# Shaping a minibinder against a RelE/ParE family toxin

The target is a type II toxin-antitoxin system RelE/ParE family toxin from Halobacteria.

Target sequence: MPLTVSEVTLHTEYVFSDLSSSKFSDQDKEDVLDDVDELREQLTTWNRYLNQSLGTLTTDGPHTVYRRRVGDLRSYFVRDGDTLWCIGVGERKNTYDRDLDKIIKRADTL

Starting binder sequence: PKGHAEYFEDYREISAALKSGRLTRREAKEELRKLIAEMKETRKNPKATKLNRRVMKLLIKASRELIESI

Predicted structure:
Amino acid sequence: MPLTVSEVTLHTEYVFSDLSSSKFSDQDKEDVLDDVDELREQLTTWNRYLNQSLGTLTTDGPHTVYRRRVGDLRSYFVRDGDTLWCIGVGERKNTYDRDLDKIIKRADTL
Amino acid sequence: PKGHAEYFEDYREISAALKSGRLTRREAKEELRKLIAEMKETRKNPKATKLNRRVMKLLIKASRELIESI
């Protein structure tokens, strides 16, 4: 099923709250920002490519949570209307269950 | 010279103070406008790193959006 959005945006407060931990470097921050920019560029070319660039996580609620690998990090996205939001980041070694509760709660605030 | 992490912490403190009631809406808007002005000046510094400029741009946008929402 194609993911049809008109914009890719990073939620500054939520994402930088995640990245403010001492375990994340300035390079980790640049990598996350670059990754969001890459998705935004891909959107202007092909919406179907965004589907192929994102993994999907099954949730119990109304939100579809998407994920991407960014080096040793995992970035999380949710759709709100026509916008795909990068709404959180975790270490790739974390279980999805640990991160997913946070992401769903954040999605409810959009 | 202030970096992006320090500006992000300032933003978080203002947002938290608004949510907790330690700042009124008017006071929070004033603090956010001061933060925006300071970040704009810091972004002009030719020695600012690429990352600092990118994050300050995002914080300026987030600050403006918060001002408009309250």

All structures and outcomes here are computed predictions, and none has been measured experimentally.

## Leu51 and the target's charged patch

The first trial makes the replacements R12K and L51I. In the binder, Arg12 of helix 1 grazes target Ser17 and Ser20, while Leu51 of helix 3 rests against target Asp26, Lys29 and Glu30. Provided both replacements are present, the binder's grip is predicted to stay about the same, so the starting sequence remains the working design.

Lys12 has no lasting contact, but Ile51 meets the same residues as leucine, probably because it is similarly sized and equally nonpolar. Binder Leu58 and Leu59 reach target Phe16, while Tyr11 leaves target Glu13.

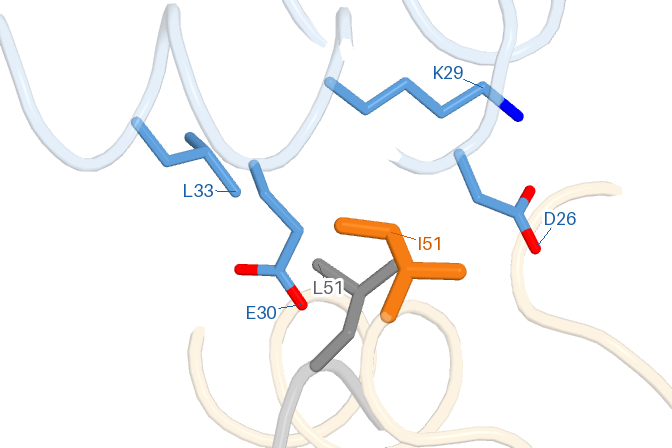
L51I beside target Asp26, Lys29, Glu30 and Leu33, with the old side chain gray, the new one orange and target residues blue. Each close-up shows one of several predicted models, with close polar atoms joined by dashes; the discussion ignores those that don't recur across predictions.

Trial 2 combines Y11Q, at the tyrosine lying against target Glu13, with L51F, at the leucine on the charged patch. Placed in the working design, the pair shifts predicted binding sharply for the worse and is discarded. No reliable bound arrangement emerges. Glutamine may lack the packing surface of tyrosine, or phenylalanine may fit poorly at 51.

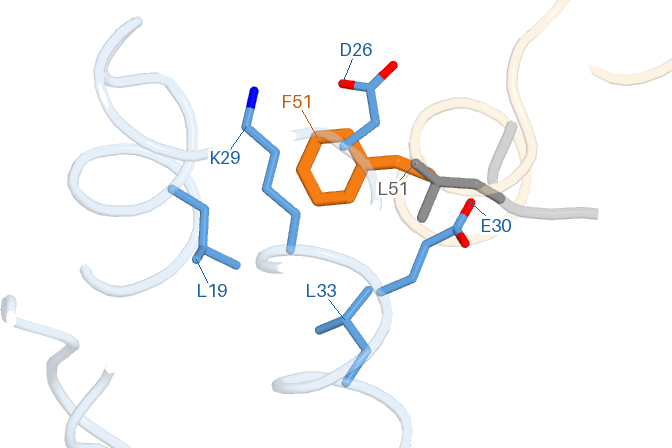
L51F with target Leu19, Asp26, Lys29, Glu30 and Leu33.

Trial 3 joins S15A, at a helix 1 serine that brushes target Glu13, to L51Q at the same patch. This variant's predicted binding is far weaker than that of the working design, which stands. Its placement on the target is uncertain. Although the patch is charged, its side chains have carbon stems that may suit leucine better than a polar amide; S15A could also contribute.

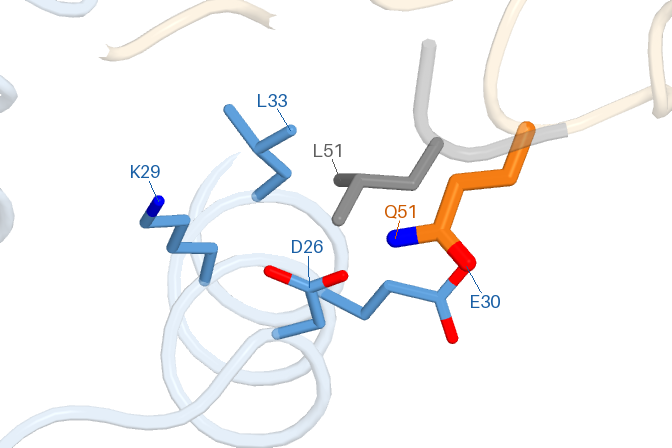
L51Q, laid onto the earlier design's pose, with target Asp26, Lys29, Glu30 and Leu33.

## Helix 1 and the edges of the interface

Trial 4 introduces R53K and E68A in helix 3, where neither original residue keeps contact with the target. The predicted effect is a probable improvement, and both replacements enter the working design.

The new residues also stay clear of the target, but the interface adjusts. Binder Ala5 settles on target Ser20, Leu58 reaches target Phe16, and Tyr11 moves from target Glu13 to Thr12. Binder His4 loses its hydrogen bond to target Lys29. The benefit seems indirect, perhaps from alanine's helix preference or the removal of a negative charge.

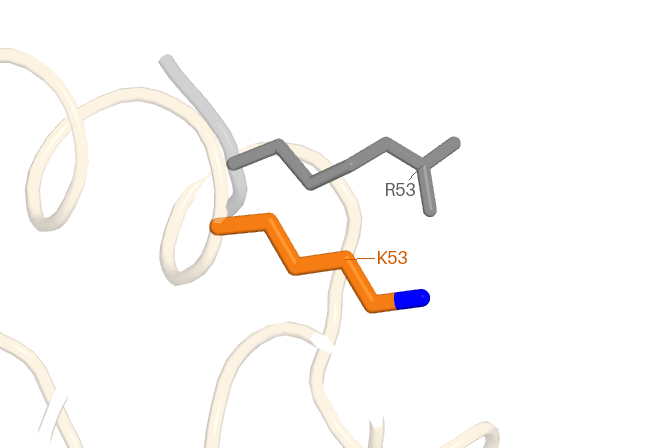
R53K, with no target residue near enough to draw.

Trial 5 makes H4F and E13K in helix 1. Binder His4 now leans on target Leu19, and the binder's own Glu13 has no steady partner. With these replacements, the binder may well bind more avidly, according to the prediction, and both are kept.

Phe4 covers target Leu19 and Ser20, while Lys13 stays out of contact. Binder Ser15 gains a hydrogen bond to target Glu13, and Ala5 eases off target Ser20. A nonpolar ring plausibly suits the leucine better than histidine does, and the charge reversal may suit this acidic target surface, but their contributions cannot be separated.

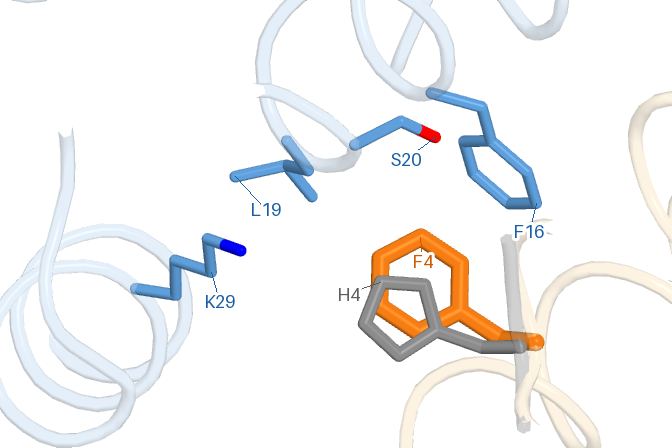
H4F with target Phe16, Leu19, Ser20 and Lys29.

Trial 6 pairs S15E, at the serine bonded to target Glu13, with S63T, at a helix 3 position free of lasting contacts. Provided both are present, the modelled hold loosens greatly, so the working design is unchanged.

Glu15 puts a negative charge near target Glu13, Thr63 finds no partner, and binder Arg54 gains a hydrogen bond to the backbone of target Leu33. Trading a hydrogen bond for repulsion may cost something here, though the pair does not isolate that effect.

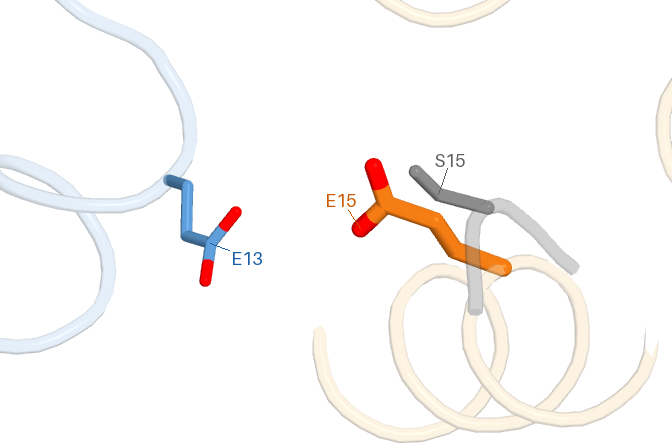
S15E beside target Glu13.

Trial 7 takes S63T with T24S, in a binder loop; neither original residue engages the target. In the working design, they shift predicted binding unfavorably and are set aside. Neither new residue makes contact, and binder Ser15 loses its hydrogen bond to target Glu13. The contacts do not show how these remote changes act.

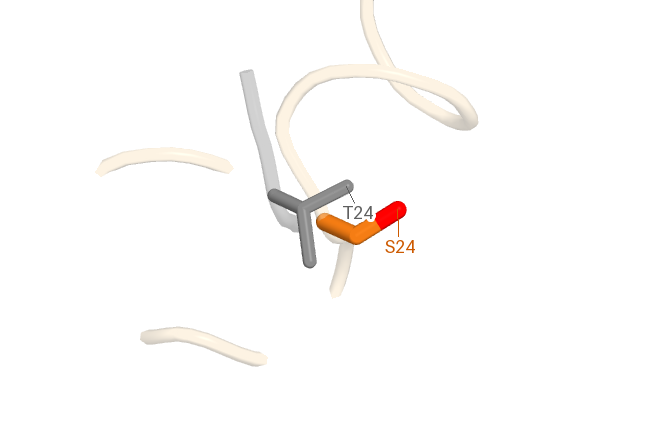
T24S, with no target residue within drawing range.

Trial 8 makes A5W and K50D. Binder Ala5 lightly touches target Ser20, and Lys50 of helix 3 skims target Glu30. Binding of this variant is computed to be much weaker than that of the working design, and it is dropped.

Trp5 spreads over target Phe16, Leu19, Ser20 and Lys29, but the binder shifts. Its Phe4 loses target Leu19 and Ser20, and its Tyr11 loses target Thr12. The bulky ring appears to gain contacts at its neighbors' expense. Asp50 has no steady contact and brings negative charge toward an acidic region, another possible cost.

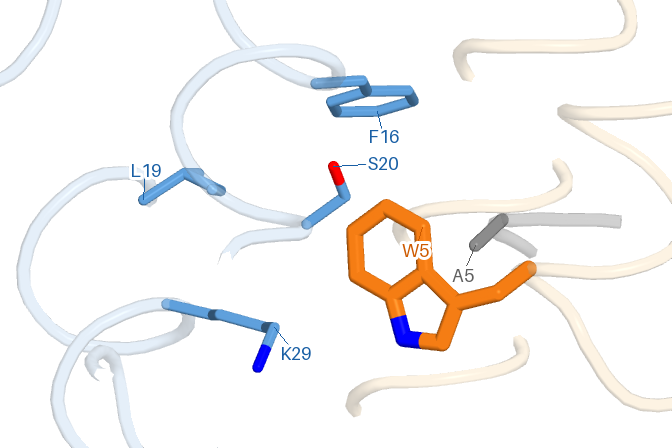
A5W with target Phe16, Leu19, Ser20 and Lys29.

## Around target Thr12, Glu13 and Phe16

Trial 9 replaces two binder alanines through A5H and A62N. Ala5 sits at the fringe of target Ser20, and Ala62 of helix 3 lies against target Thr12. The predicted effect is a probable, and large, impairment, so both alanines stay.

His5 still only grazes Ser20. Asn62 keeps the Thr12 contact and adds a hydrogen bond. Binder Phe8 also reaches Thr12, and Arg54 bonds to the backbone of target Leu33. These gains leave the decline unexplained, although enclosing a polar group can cost more in lost hydration than a hydrogen bond repays.

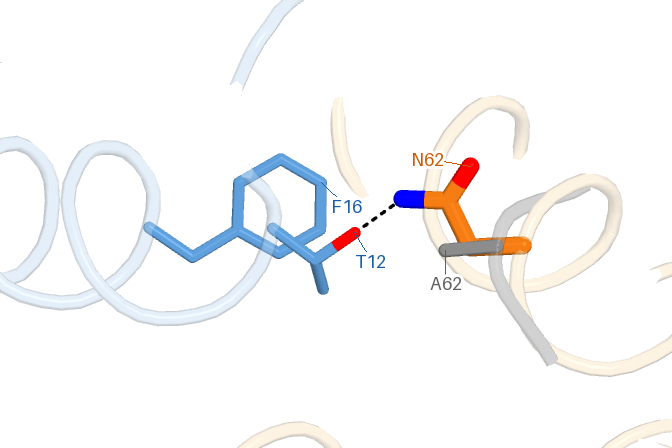
A62N with target Thr12 and Phe16.

Trial 10 combines E9Q in helix 1 with S63T, both at positions without steady target contacts. With this pair, the binder may well bind more tightly in the model, and both replacements join the working design.

Gln9 and Thr63 remain out of contact, but binder Arg12 forms a salt bridge with target Glu13 as Ser15 gives up its hydrogen bond there. Neutralizing Glu9 may free the nearby arginine to face the target. S63T has now accompanied both losses and a gain, so its own effect is unclear.

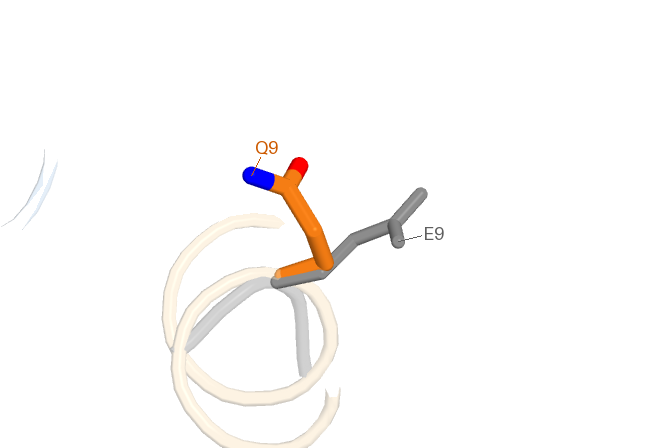
E9Q, with no target residue close enough to show.

Trial 11 makes S15E together with the loop replacement T49S. Neither binder Ser15 nor Thr49 now holds a target contact. Provided both replacements are present, the predicted grip holds roughly steady, and the working design stays as it is.

Ser49 touches nothing consistently, and Glu15 again approaches target Glu13. That repulsion alone therefore cannot account for trial 6. Context may matter, since this time there is no Ser15 hydrogen bond to lose, and Arg12 could offset the charge.

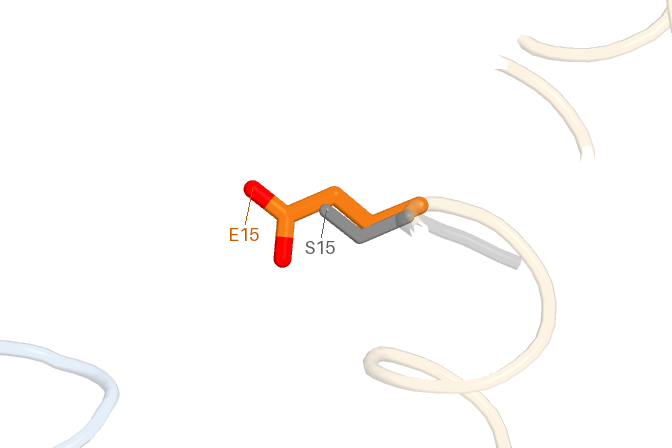
S15E, shown without any target residues.

Trial 12 makes R12L and V55I. Binder Arg12 packs against target Glu13 and forms the salt bridge, while Val55 of helix 3 contacts target Phe16. Placed in the working design, the pair leaves predicted binding about where it was and is not adopted.

Leu12 keeps the packing without the salt bridge, and Ile55 reaches target Leu33 as well as Phe16. Extra nonpolar contact may balance the lost charge pair, or both changes may matter little.

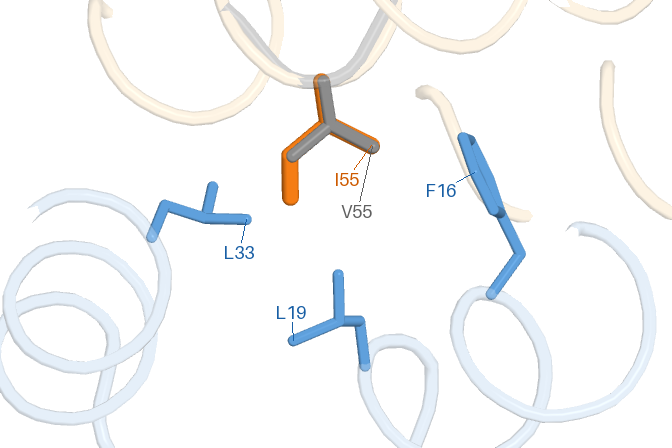
V55I with target Phe16, Leu19 and Leu33.

Trial 13 combines L51F and A62E. Binder Leu51 rests on target Asp26, Lys29 and Glu30, with a backbone hydrogen bond to Glu30, and Ala62 meets target Thr12. This variant's expected binding falls far below that of the working design, which is retained.

Phe51 preserves leucine's contacts, and Glu62 adds a hydrogen bond to its packing on Thr12. Binder Phe4 gains target Phe16, but Tyr11 loses Thr12. As in trial 9, a larger polar residue at 62 accompanies a steep decline, suggesting a preference for alanine. However, L51F also featured in the decline of trial 2.

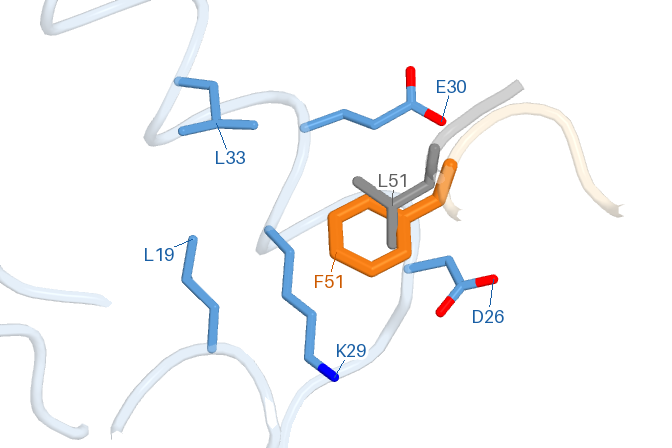
L51F among target Leu19, Asp26, Lys29, Glu30 and Leu33.

## Phe4 and target Leu19

Trial 14 makes F4N and A5Y. Binder Phe4 covers target Leu19 and Ser20, and Ala5 now sits against Ser20. The prediction is a probable severe impairment, and the pair is rejected. The model finds no dependable placement. Asparagine removes a nonpolar surface, while tyrosine may crowd position 5 as tryptophan seemed to.

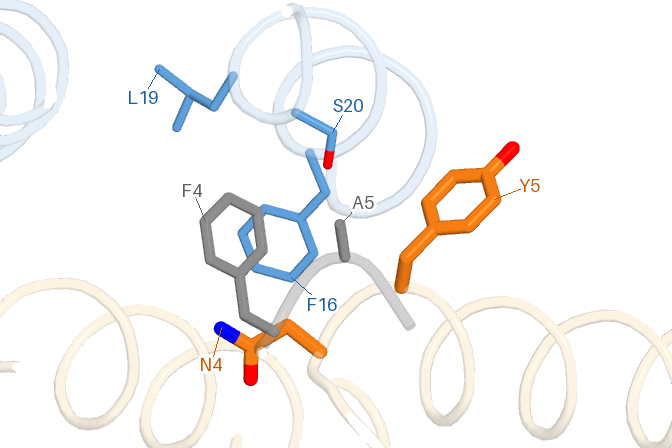
F4N and A5Y with target Phe16, Leu19 and Ser20.

Trial 15 pairs F4I, at the ring on target Leu19 and Ser20, with Y11F, at the tyrosine on target Thr12. With these, the binder may well bind far less avidly, the model suggests, so neither is kept. No trustworthy complex is predicted. Both new residues are hydrophobic, which hints that the flat ring at 4, the hydroxyl at 11, or both matter beyond simple nonpolarity.

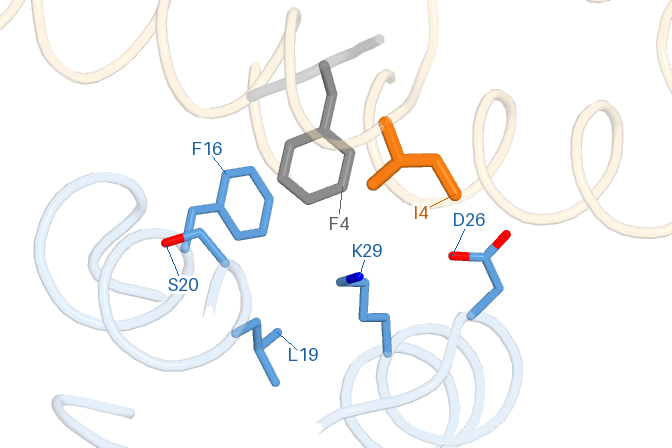
F4I with target Phe16, Leu19, Ser20, Asp26 and Lys29.

Trial 16 makes F4E and L51T, changing the binder residues that cover target Leu19 and Ser20 and the patch around Glu30. Provided both are present, the computed hold loosens drastically, and the working design stands. The bound position is unresolved. Likely causes are a charge facing Leu19 and a threonine too short to fill leucine's place.

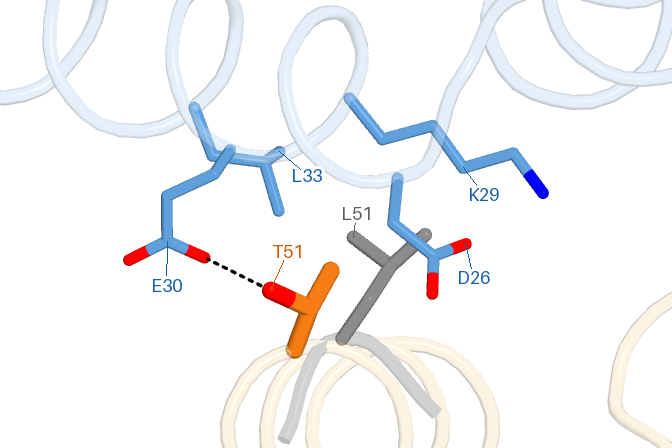
L51T with target Asp26, Lys29, Glu30 and Leu33.

Trial 17 makes F4R and Y11E, at the binder rings on target Leu19 and Ser20 and on Thr12, respectively. In the working design, they shift predicted binding strongly for the worse and are left out. Again no reliable complex forms in the model. Both aromatic contacts give way to charged groups, and Glu11 may also be repelled by target Glu13.

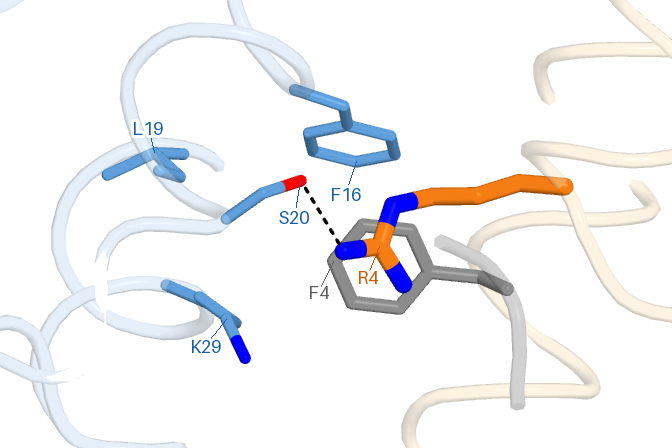
F4R with target Phe16, Leu19, Ser20 and Lys29.

## What the target asks of a binder

The best design is the one from trial 10, carrying H4F, E9Q, E13K, R53K, S63T and E68A. It has a confidently modelled interface and is predicted to bind far better than the start.

Final binder sequence: PKGFAEYFQDYRKISAALKSGRLTRREAKEELRKLIAEMKETRKNPKATKLNKRVMKLLIKATRELIASI

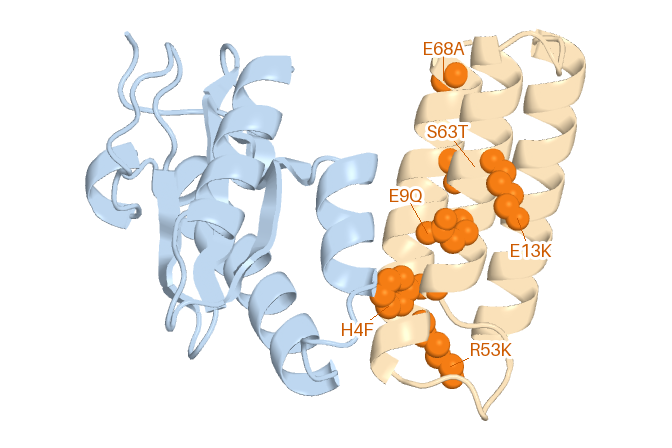
The final complex, with the target pale blue, the binder pale orange and side chains that differ from the start as orange spheres.

The predictions favor a nonpolar center over the target's helical face. Binder Phe8, Val55, Leu58 and Leu59 surround target Phe16, with Leu58 also meeting Leu33. Around this center, the favored residues are phenylalanine at 4 for target Leu19 and Ser20, tyrosine at 11 for Thr12, and leucine at 51 for Asp26, Lys29 and Glu30. Isoleucine appears tolerated at 51 and 55, and small alanines suit 5 and 62.

Positive side chains complement the acidic rim. Binder Arg54 pairs with target Glu30, Asp34 and Asp37, although, like Phe8, Leu58 and Leu59, it is never varied. Arg12 pairs with target Glu13 but seems replaceable. Every predicted gain also removes a binder glutamate outside the interface, which suggests a preference for less negative charge.

Because all replacements come in pairs, these individual preferences remain inferences. On that basis, the predictions argue against bulky rings at 5, larger polar residues at 62, polar or charged residues in place of Phe4, Tyr11 or Leu51, and new contacts that displace established packing.